Interviewer: The target is an acyl-CoA thioesterase from Burkholderiales: MKLDLPSDIVRVHHCDIPTRWGDMDAFQHINNAIYFRYMESARIEMLQDLYATQPGAAEAVAPGTGPVVINAFCNFLAQITHPATLRVTHFLGEIGRSSFDTYITMARTDAPDVPLARGGATVVWVHYEAGKAIALPAPLRQALVTLRESGGVPAPAESLA

The starting minibinder is: SETIEVRVDDEYTVEVESDVPDVTVEVEIIEDGDNVEVIVTITDPDGNQWMFIFYFRRFLRHR

Predicted complex (target, then binder):
Amino acid sequence: MKLDLPSDIVRVHHCDIPTRWGDMDAFQHINNAIYFRYMESARIEMLQDLYATQPGAAEAVAPGTGPVVINAFCNFLAQITHPATLRVTHFLGEIGRSSFDTYITMARTDAPDVPLARGGATVVWVHYEAGKAIALPAPLRQALVTLRESGGVPAPAESLA
Amino acid sequence: SETIEVRVDDEYTVEVESDVPDVTVEVEIIEDGDNVEVIVTITDPDGNQWMFIFYFRRFLRHR
């Protein structure tokens, strides 16, 4: 796992997450461990949105199987104080048989050019009860490959003027 | 540059490599049934900080 984000990654998603007062520690800053909760929320939304674009993808997921994170990292670049709305931008890295690498950047929506954090996580598809890695569902794997080959997903479309 | 090795349950090894001398390494191991989290926090003398989380399940190990 690299401390810096790799150069061969593509933007695939973003979501905006409001902070909560209870996320702060005694020093009035968002607790470092909570950054990982923001990353998790953004990752779930990314996967849900990706499934929504793939007809039949949900049906291709065998019962009792799904994603788990096997590792995650975060480089804390600046402190965050509530209230804030955080844009978590997701990037897709390498795609394996059973896994794919994700990376994130985090910034305030009102200061998008000031990085607050960089991080990532490796997602593995597993059979939950057996505790074993299994192949990514074919529709999901194809969607991820297509995103990488296309150079990613642009920002939401605006109305034509 | 330093290599820092962390062992969990003799079956897991986490290595951290740093190009910055005099880093502080903190390790927390959280076990909940068959699930193990290893949290490694690295701080350099300038105050830059990284946190790494490794998730293990005992029956997800190699066959």

Designer: All the structures and binding outcomes here are computational estimates, and none has been measured.

Interviewer: The first mutant changes methionine 51 to phenylalanine, in the binder's fifth strand. How does it fare?

Designer: It ranks lower. Met51 lies against the target's Phe36 and Phe76 and makes backbone hydrogen bonding contact with its Cys74. With phenylalanine, no reliable binding arrangement emerges. A flexible chain may fit beside those aromatic rings better than another rigid ring.

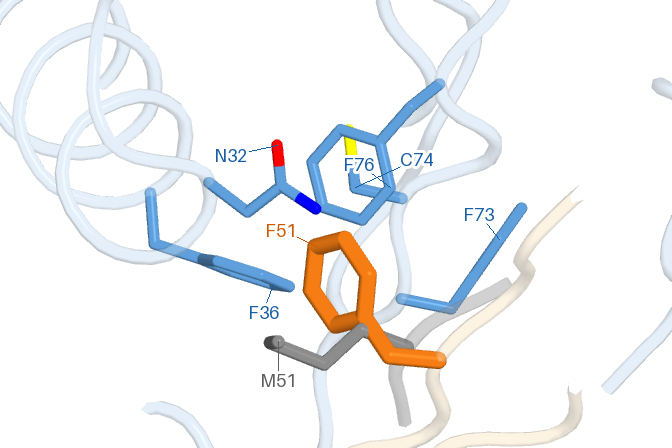
Methionine 51 to phenylalanine is overlaid on the earlier pose near target Phe36, Cys74 and Phe76, with the old side chain gray, the new one orange and target residues blue. Each close-up shows one of several predicted models, with close polar atoms joined by dashes; the text goes by what most predictions agree on, which may be fewer bonds.

Interviewer: What about phenylalanine 52 to leucine, isoleucine 53 to leucine and tyrosine 55 to aspartate, along the same strand?

Designer: The combination is predicted to be deleterious. Originally, Phe52 meets target Phe73, Ile53 meets target Phe36, and Tyr55 covers target Val69, Ile70 and Asn71. The mutant's placement is uncertain. Losing aromatic surface and adding a charge could both hurt, but the substitutions cannot be separated here.

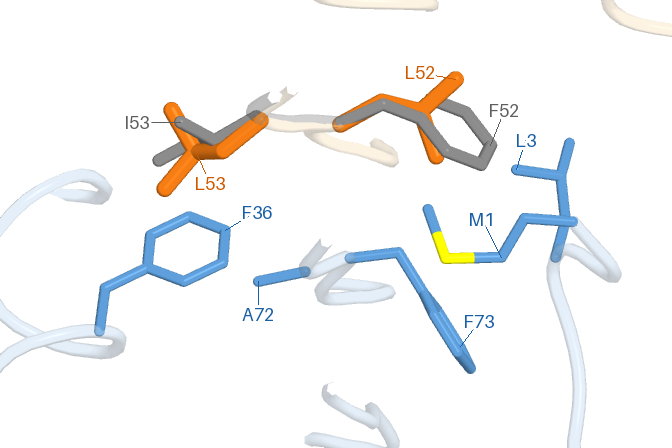
Phenylalanine 52 to leucine and isoleucine 53 to leucine are shown with target Phe36, Ala72 and Phe73.

Interviewer: And asparagine 48 to arginine, at the start of that strand?

Designer: The modelled interaction gets stronger. Asn48 has no consistent target contact, and arginine only grazes target Asn75 and Phe76. Elsewhere, the backbones of binder Glu15 and Glu17 gain hydrogen bonds to target Met1, while binder Gln49 loses some contact with target Asn75 and Phe76, and binder Asp19 approaches the like-charged target Asp4. The benefit may therefore be indirect. This becomes the working design.

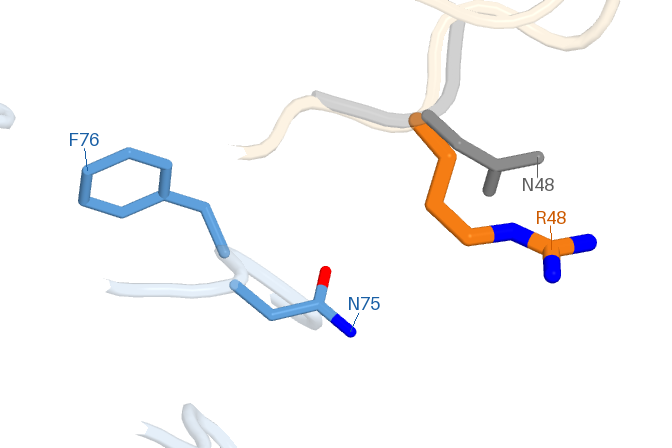
Asparagine 48 to arginine is shown beside target Asn75 and Phe76.

Interviewer: With Arg48 in place, what does isoleucine 53 to alanine do?

Designer: It is expected to reduce affinity sharply. Ile53 pairs its backbone with target Ala72 and rests its side chain on target Phe36. Alanine leaves no dependable model of the complex. It could still make backbone bonds, so the likely losses are hydrophobic bulk and isoleucine's preference for strands.

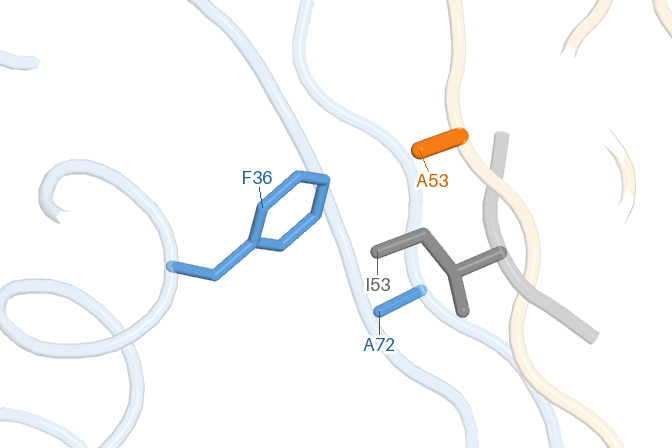
Isoleucine 53 to alanine is shown with target Phe36 and Ala72.

Interviewer: Suppose glutamate 17 goes to arginine in the second strand, with phenylalanine 52 to isoleucine and isoleucine 53 to leucine?

Designer: That mutant ranks far lower. In the working design, Glu17 forms a salt bridge with target Lys2, Phe52 touches the target's Met1, Lys2, Leu3 and Phe73, and Ile53 meets its Phe36. The mutant has no convincing placement. Charge reversal and altered hydrophobic shapes are both plausible causes.

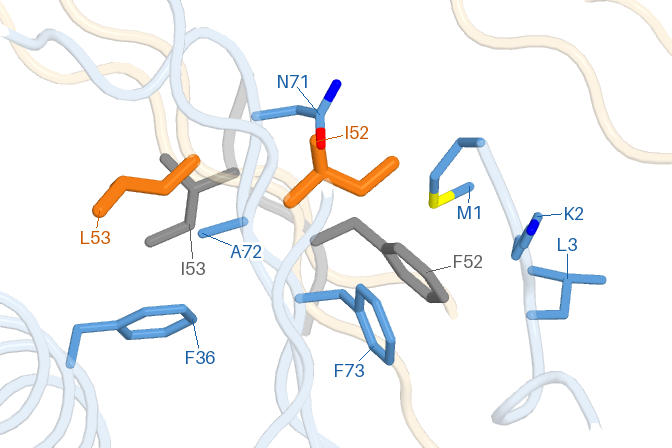
Phenylalanine 52 to isoleucine and isoleucine 53 to leucine appear near target Leu3, Phe36 and Phe73.

Interviewer: How about phenylalanine 52 to leucine alone?

Designer: It is predicted to be very harmful. The contacts with target Phe73 and the target's N-terminus give way to an unresolved binding mode. Leucine is hydrophobic too, which suggests that the ring's size and flat shape matter.

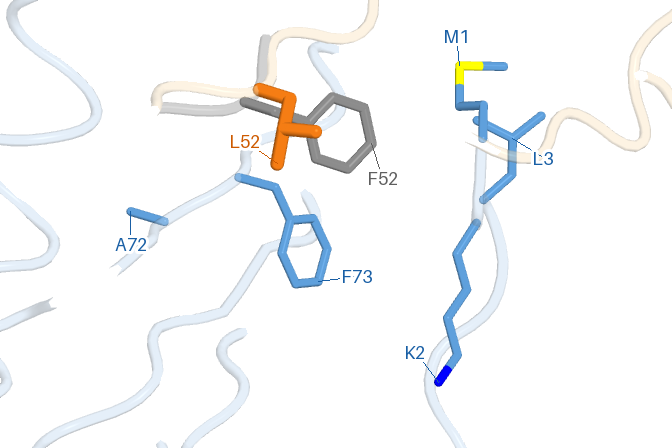
Phenylalanine 52 to leucine is shown with target Met1, Lys2, Leu3 and Phe73.

Interviewer: What happens with tryptophan 50 to alanine, also in the fifth strand?

Designer: This is expected to enhance affinity. Trp50 touches target Leu3 and Asn75 and hydrogen bonds to that leucine's backbone. Alanine keeps the Asn75 contact and meets target Met1 instead, as does binder Ile42. Binder Glu15 loses its bond to that methionine, but binder Asp19 no longer sits close to target Asp4. A small side chain may make room for the methionine. Ala50 joins the working design.

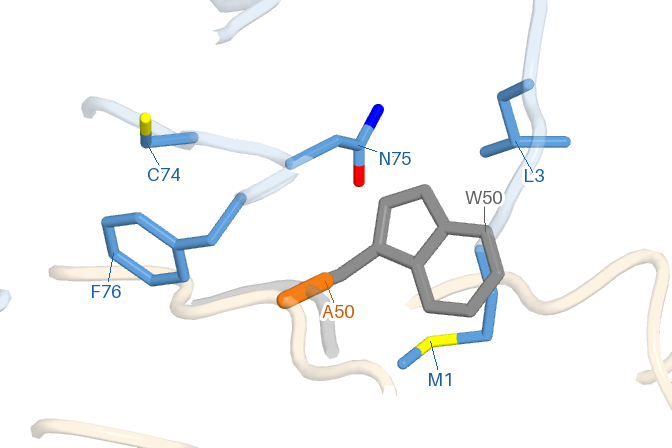
Tryptophan 50 to alanine is shown with target Met1, Leu3 and Asn75.

Interviewer: Now take valine 20 to glutamate in a loop, arginine 48 to asparagine and phenylalanine 52 to tryptophan.

Designer: The modelled interaction gets much weaker. Glu20 touches target Met1 more than valine does, position 48 still only brushes it, and Trp52 retains contact with target Phe73. Binder Asp44 gains a hydrogen bond to the methionine's backbone, while Ala50 loses touch with that residue. These modest changes do not explain so large a drop.

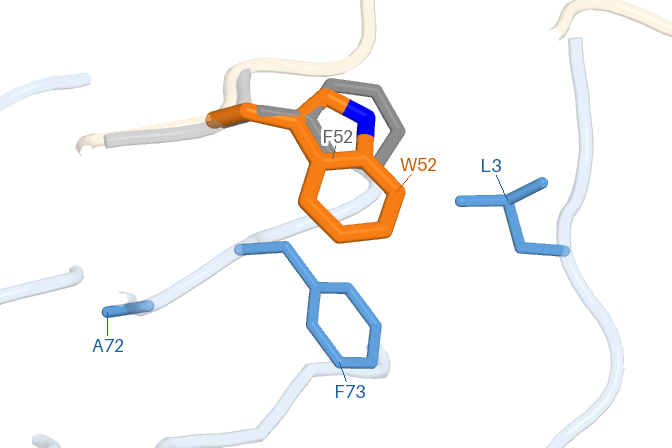
Phenylalanine 52 to tryptophan is shown with target Leu3, Ala72 and Phe73.

Interviewer: And valine 20 to isoleucine by itself?

Designer: It ranks lower, although isoleucine turns a glancing contact with target Met1 into a fuller one. The contacts offer no explanation, but they show that touching more of the target need not help.

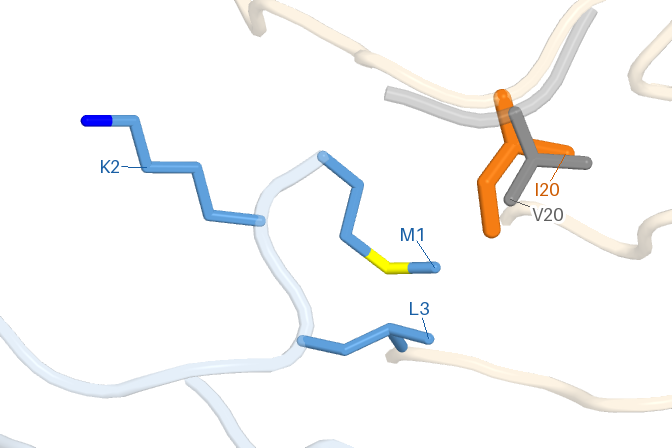
Valine 20 to isoleucine is shown near target Met1, Lys2 and Leu3.

Interviewer: What does alanine 50 to arginine do?

Designer: It is predicted to be harmful. Arginine keeps the contact with target Asn75 but exchanges target Met1 for Leu3, and binder Ile42 loses the methionine too. This resembles the tryptophan arrangement, supporting the idea that bulk here displaces the methionine.

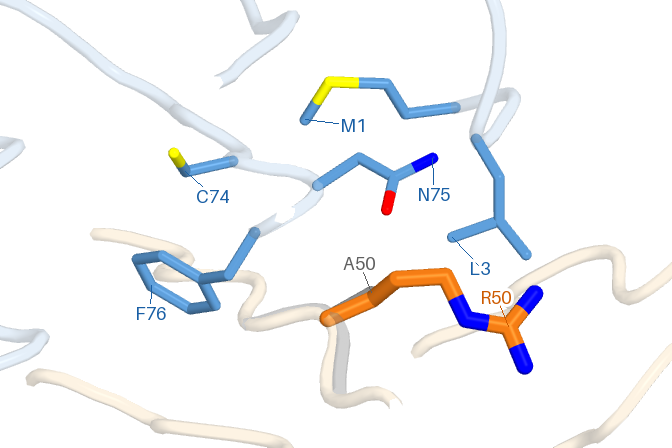
Alanine 50 to arginine is shown with target Met1, Leu3 and Asn75.

Interviewer: Back in the second strand, what about glutamate 17 to isoleucine?

Designer: Predicted affinity falls steeply, and the binder cannot be placed with confidence. Glu17 has no persistent target contact in the current working design, so no lost contact accounts for this.

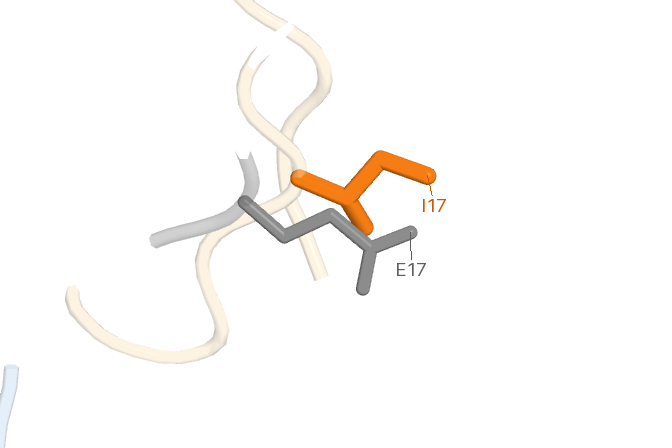
Glutamate 17 to isoleucine is overlaid on the earlier pose, with no target residue close enough to be drawn.

Interviewer: And aspartate 19 to methionine, in the adjoining loop?

Designer: That is predicted to be strongly deleterious. Asp19 only skims target Met1, Lys2 and Leu3, yet methionine leaves the complex poorly defined. A long hydrophobic chain may not suit this loop, though such light contacts say little.

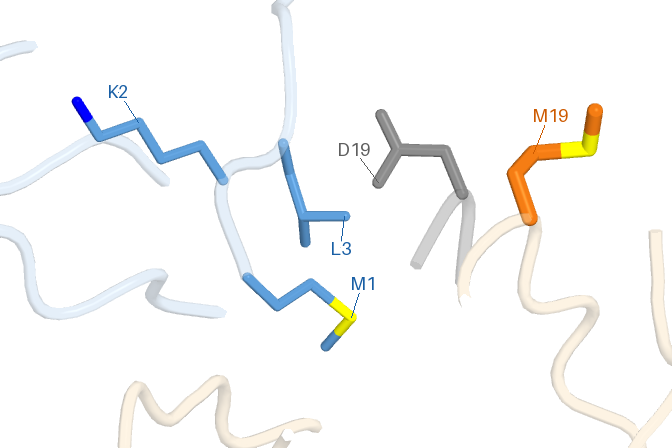
Aspartate 19 to methionine is shown near target Met1, Lys2 and Leu3.

Interviewer: How does aspartate 44 to leucine in the fourth strand fare, alongside arginine 48 to tyrosine and alanine 50 to glycine?

Designer: The mutant ranks much lower. Beforehand, all three positions touch target Met1, Arg48 only lightly, and Ala50 also meets target Asn75. Afterwards there is no trustworthy arrangement. Glycine can loosen a strand, but either of the other substitutions could be responsible.

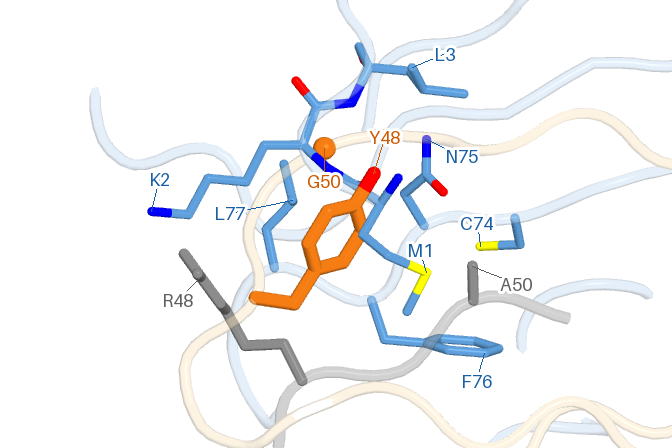
Arginine 48 to tyrosine and alanine 50 to glycine are overlaid on the earlier pose near target Met1, Asn75 and Phe76.

Interviewer: What about isoleucine 42 to glutamine, also in the fourth strand, with aspartate 44 to histidine and alanine 50 to leucine?

Designer: A large loss of affinity is expected. The original residues all contact target Met1, and their replacements yield no settled complex. Added polarity at 42 or bulk at 44 and 50 might spoil the methionine's seat, though none is tested alone.

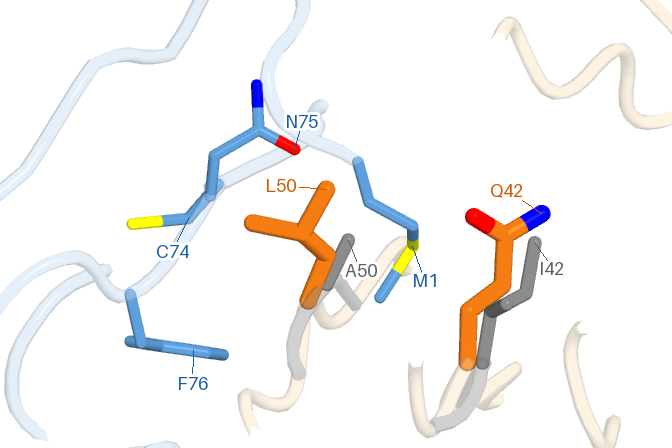
Isoleucine 42 to glutamine and alanine 50 to leucine are overlaid on the earlier pose near target Met1 and Asn75.

Interviewer: Consider arginine 7 to lysine in the first strand, threonine 13 to asparagine in the second, and aspartate 19 to threonine.

Designer: The modelled interaction gets much stronger. Positions 7 and 13 make no lasting target contact before or after, and Thr19 gives up aspartate's faint ones. The pose shifts, however. Binder Glu2 now touches target Met1 and hydrogen bonds to the backbones of target Lys2 and Asp4, while Ala50 loses the methionine. This new hold on the target's N-terminus may explain the gain, but no single substitution can be credited. All three enter the working design.

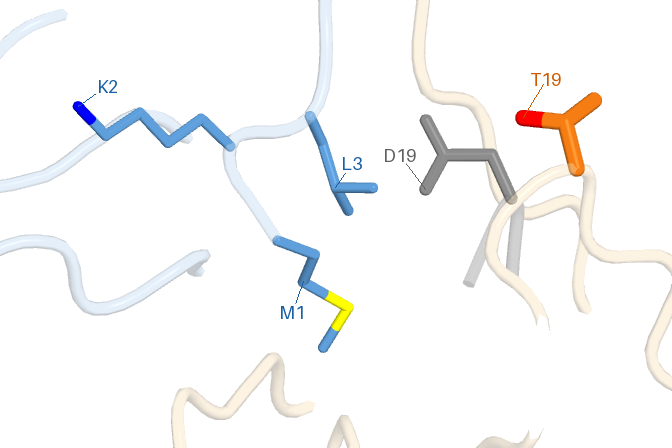
Aspartate 19 to threonine is shown near target Met1, Lys2 and Leu3.

Interviewer: On that design, what does methionine 51 to tyrosine do?

Designer: It ranks far lower. Tyrosine preserves methionine's contacts with target Phe36, Cys74 and Phe76, and even reaches target Asn32. The contacts do not explain the penalty, but together with phenylalanine it suggests that a ring fits poorly here.

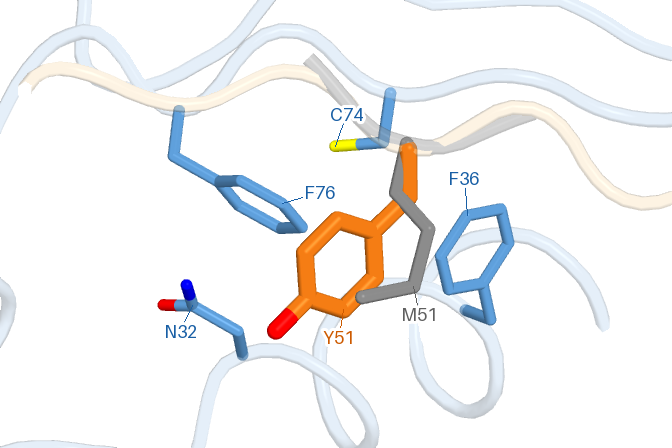
Methionine 51 to tyrosine is shown with target Asn32, Phe36, Cys74 and Phe76.

Interviewer: Which design is best overall?

Designer: The one carrying Lys7, Asn13, Thr19, Arg48 and Ala50, which ranks far above the start and has a confidently predicted interface: SETIEVKVDDEYNVEVESTVPDVTVEVEIIEDGDNVEVIVTITDPDGRQAMFIFYFRRFLRHR

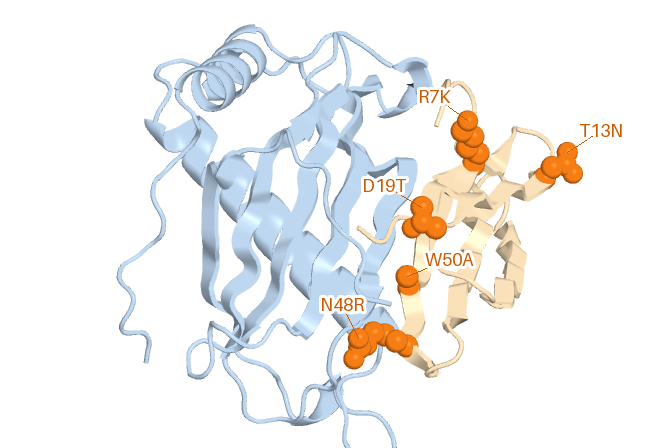
The final complex shows the target in pale blue and the binder in pale orange, with side chains that differ from the start as orange spheres.

Interviewer: So what does this target want from a binder?

Designer: The predictions favor a strand that pairs with the target's own, with binder Gln49, Met51, Ile53 and Tyr55 bonding through their backbones to target Phe76, Cys74, Ala72 and Ile70. They favor flexible methionine at 51 and branched, hydrophobic isoleucine at 53 against target Phe36, and phenylalanine at 52 against target Phe73. The binder's Phe54 and Tyr55 cover target Asn71 and its Phe59 meets target Ala130 and Gly131, though none is varied alone.

They also favor accommodating the target's N-terminus, with binder Glu2 bonding to its backbone and binder Ile4, Val20, Ile42, Asp44 and Arg48 surrounding its Met1. At binder position 50, small alanine is preferred to tryptophan or arginine. The predictions argue against rings at 51, leucine at 52, alanine at 53, and the hydrophobic replacements isoleucine at 17, methionine at 19 and isoleucine at 20.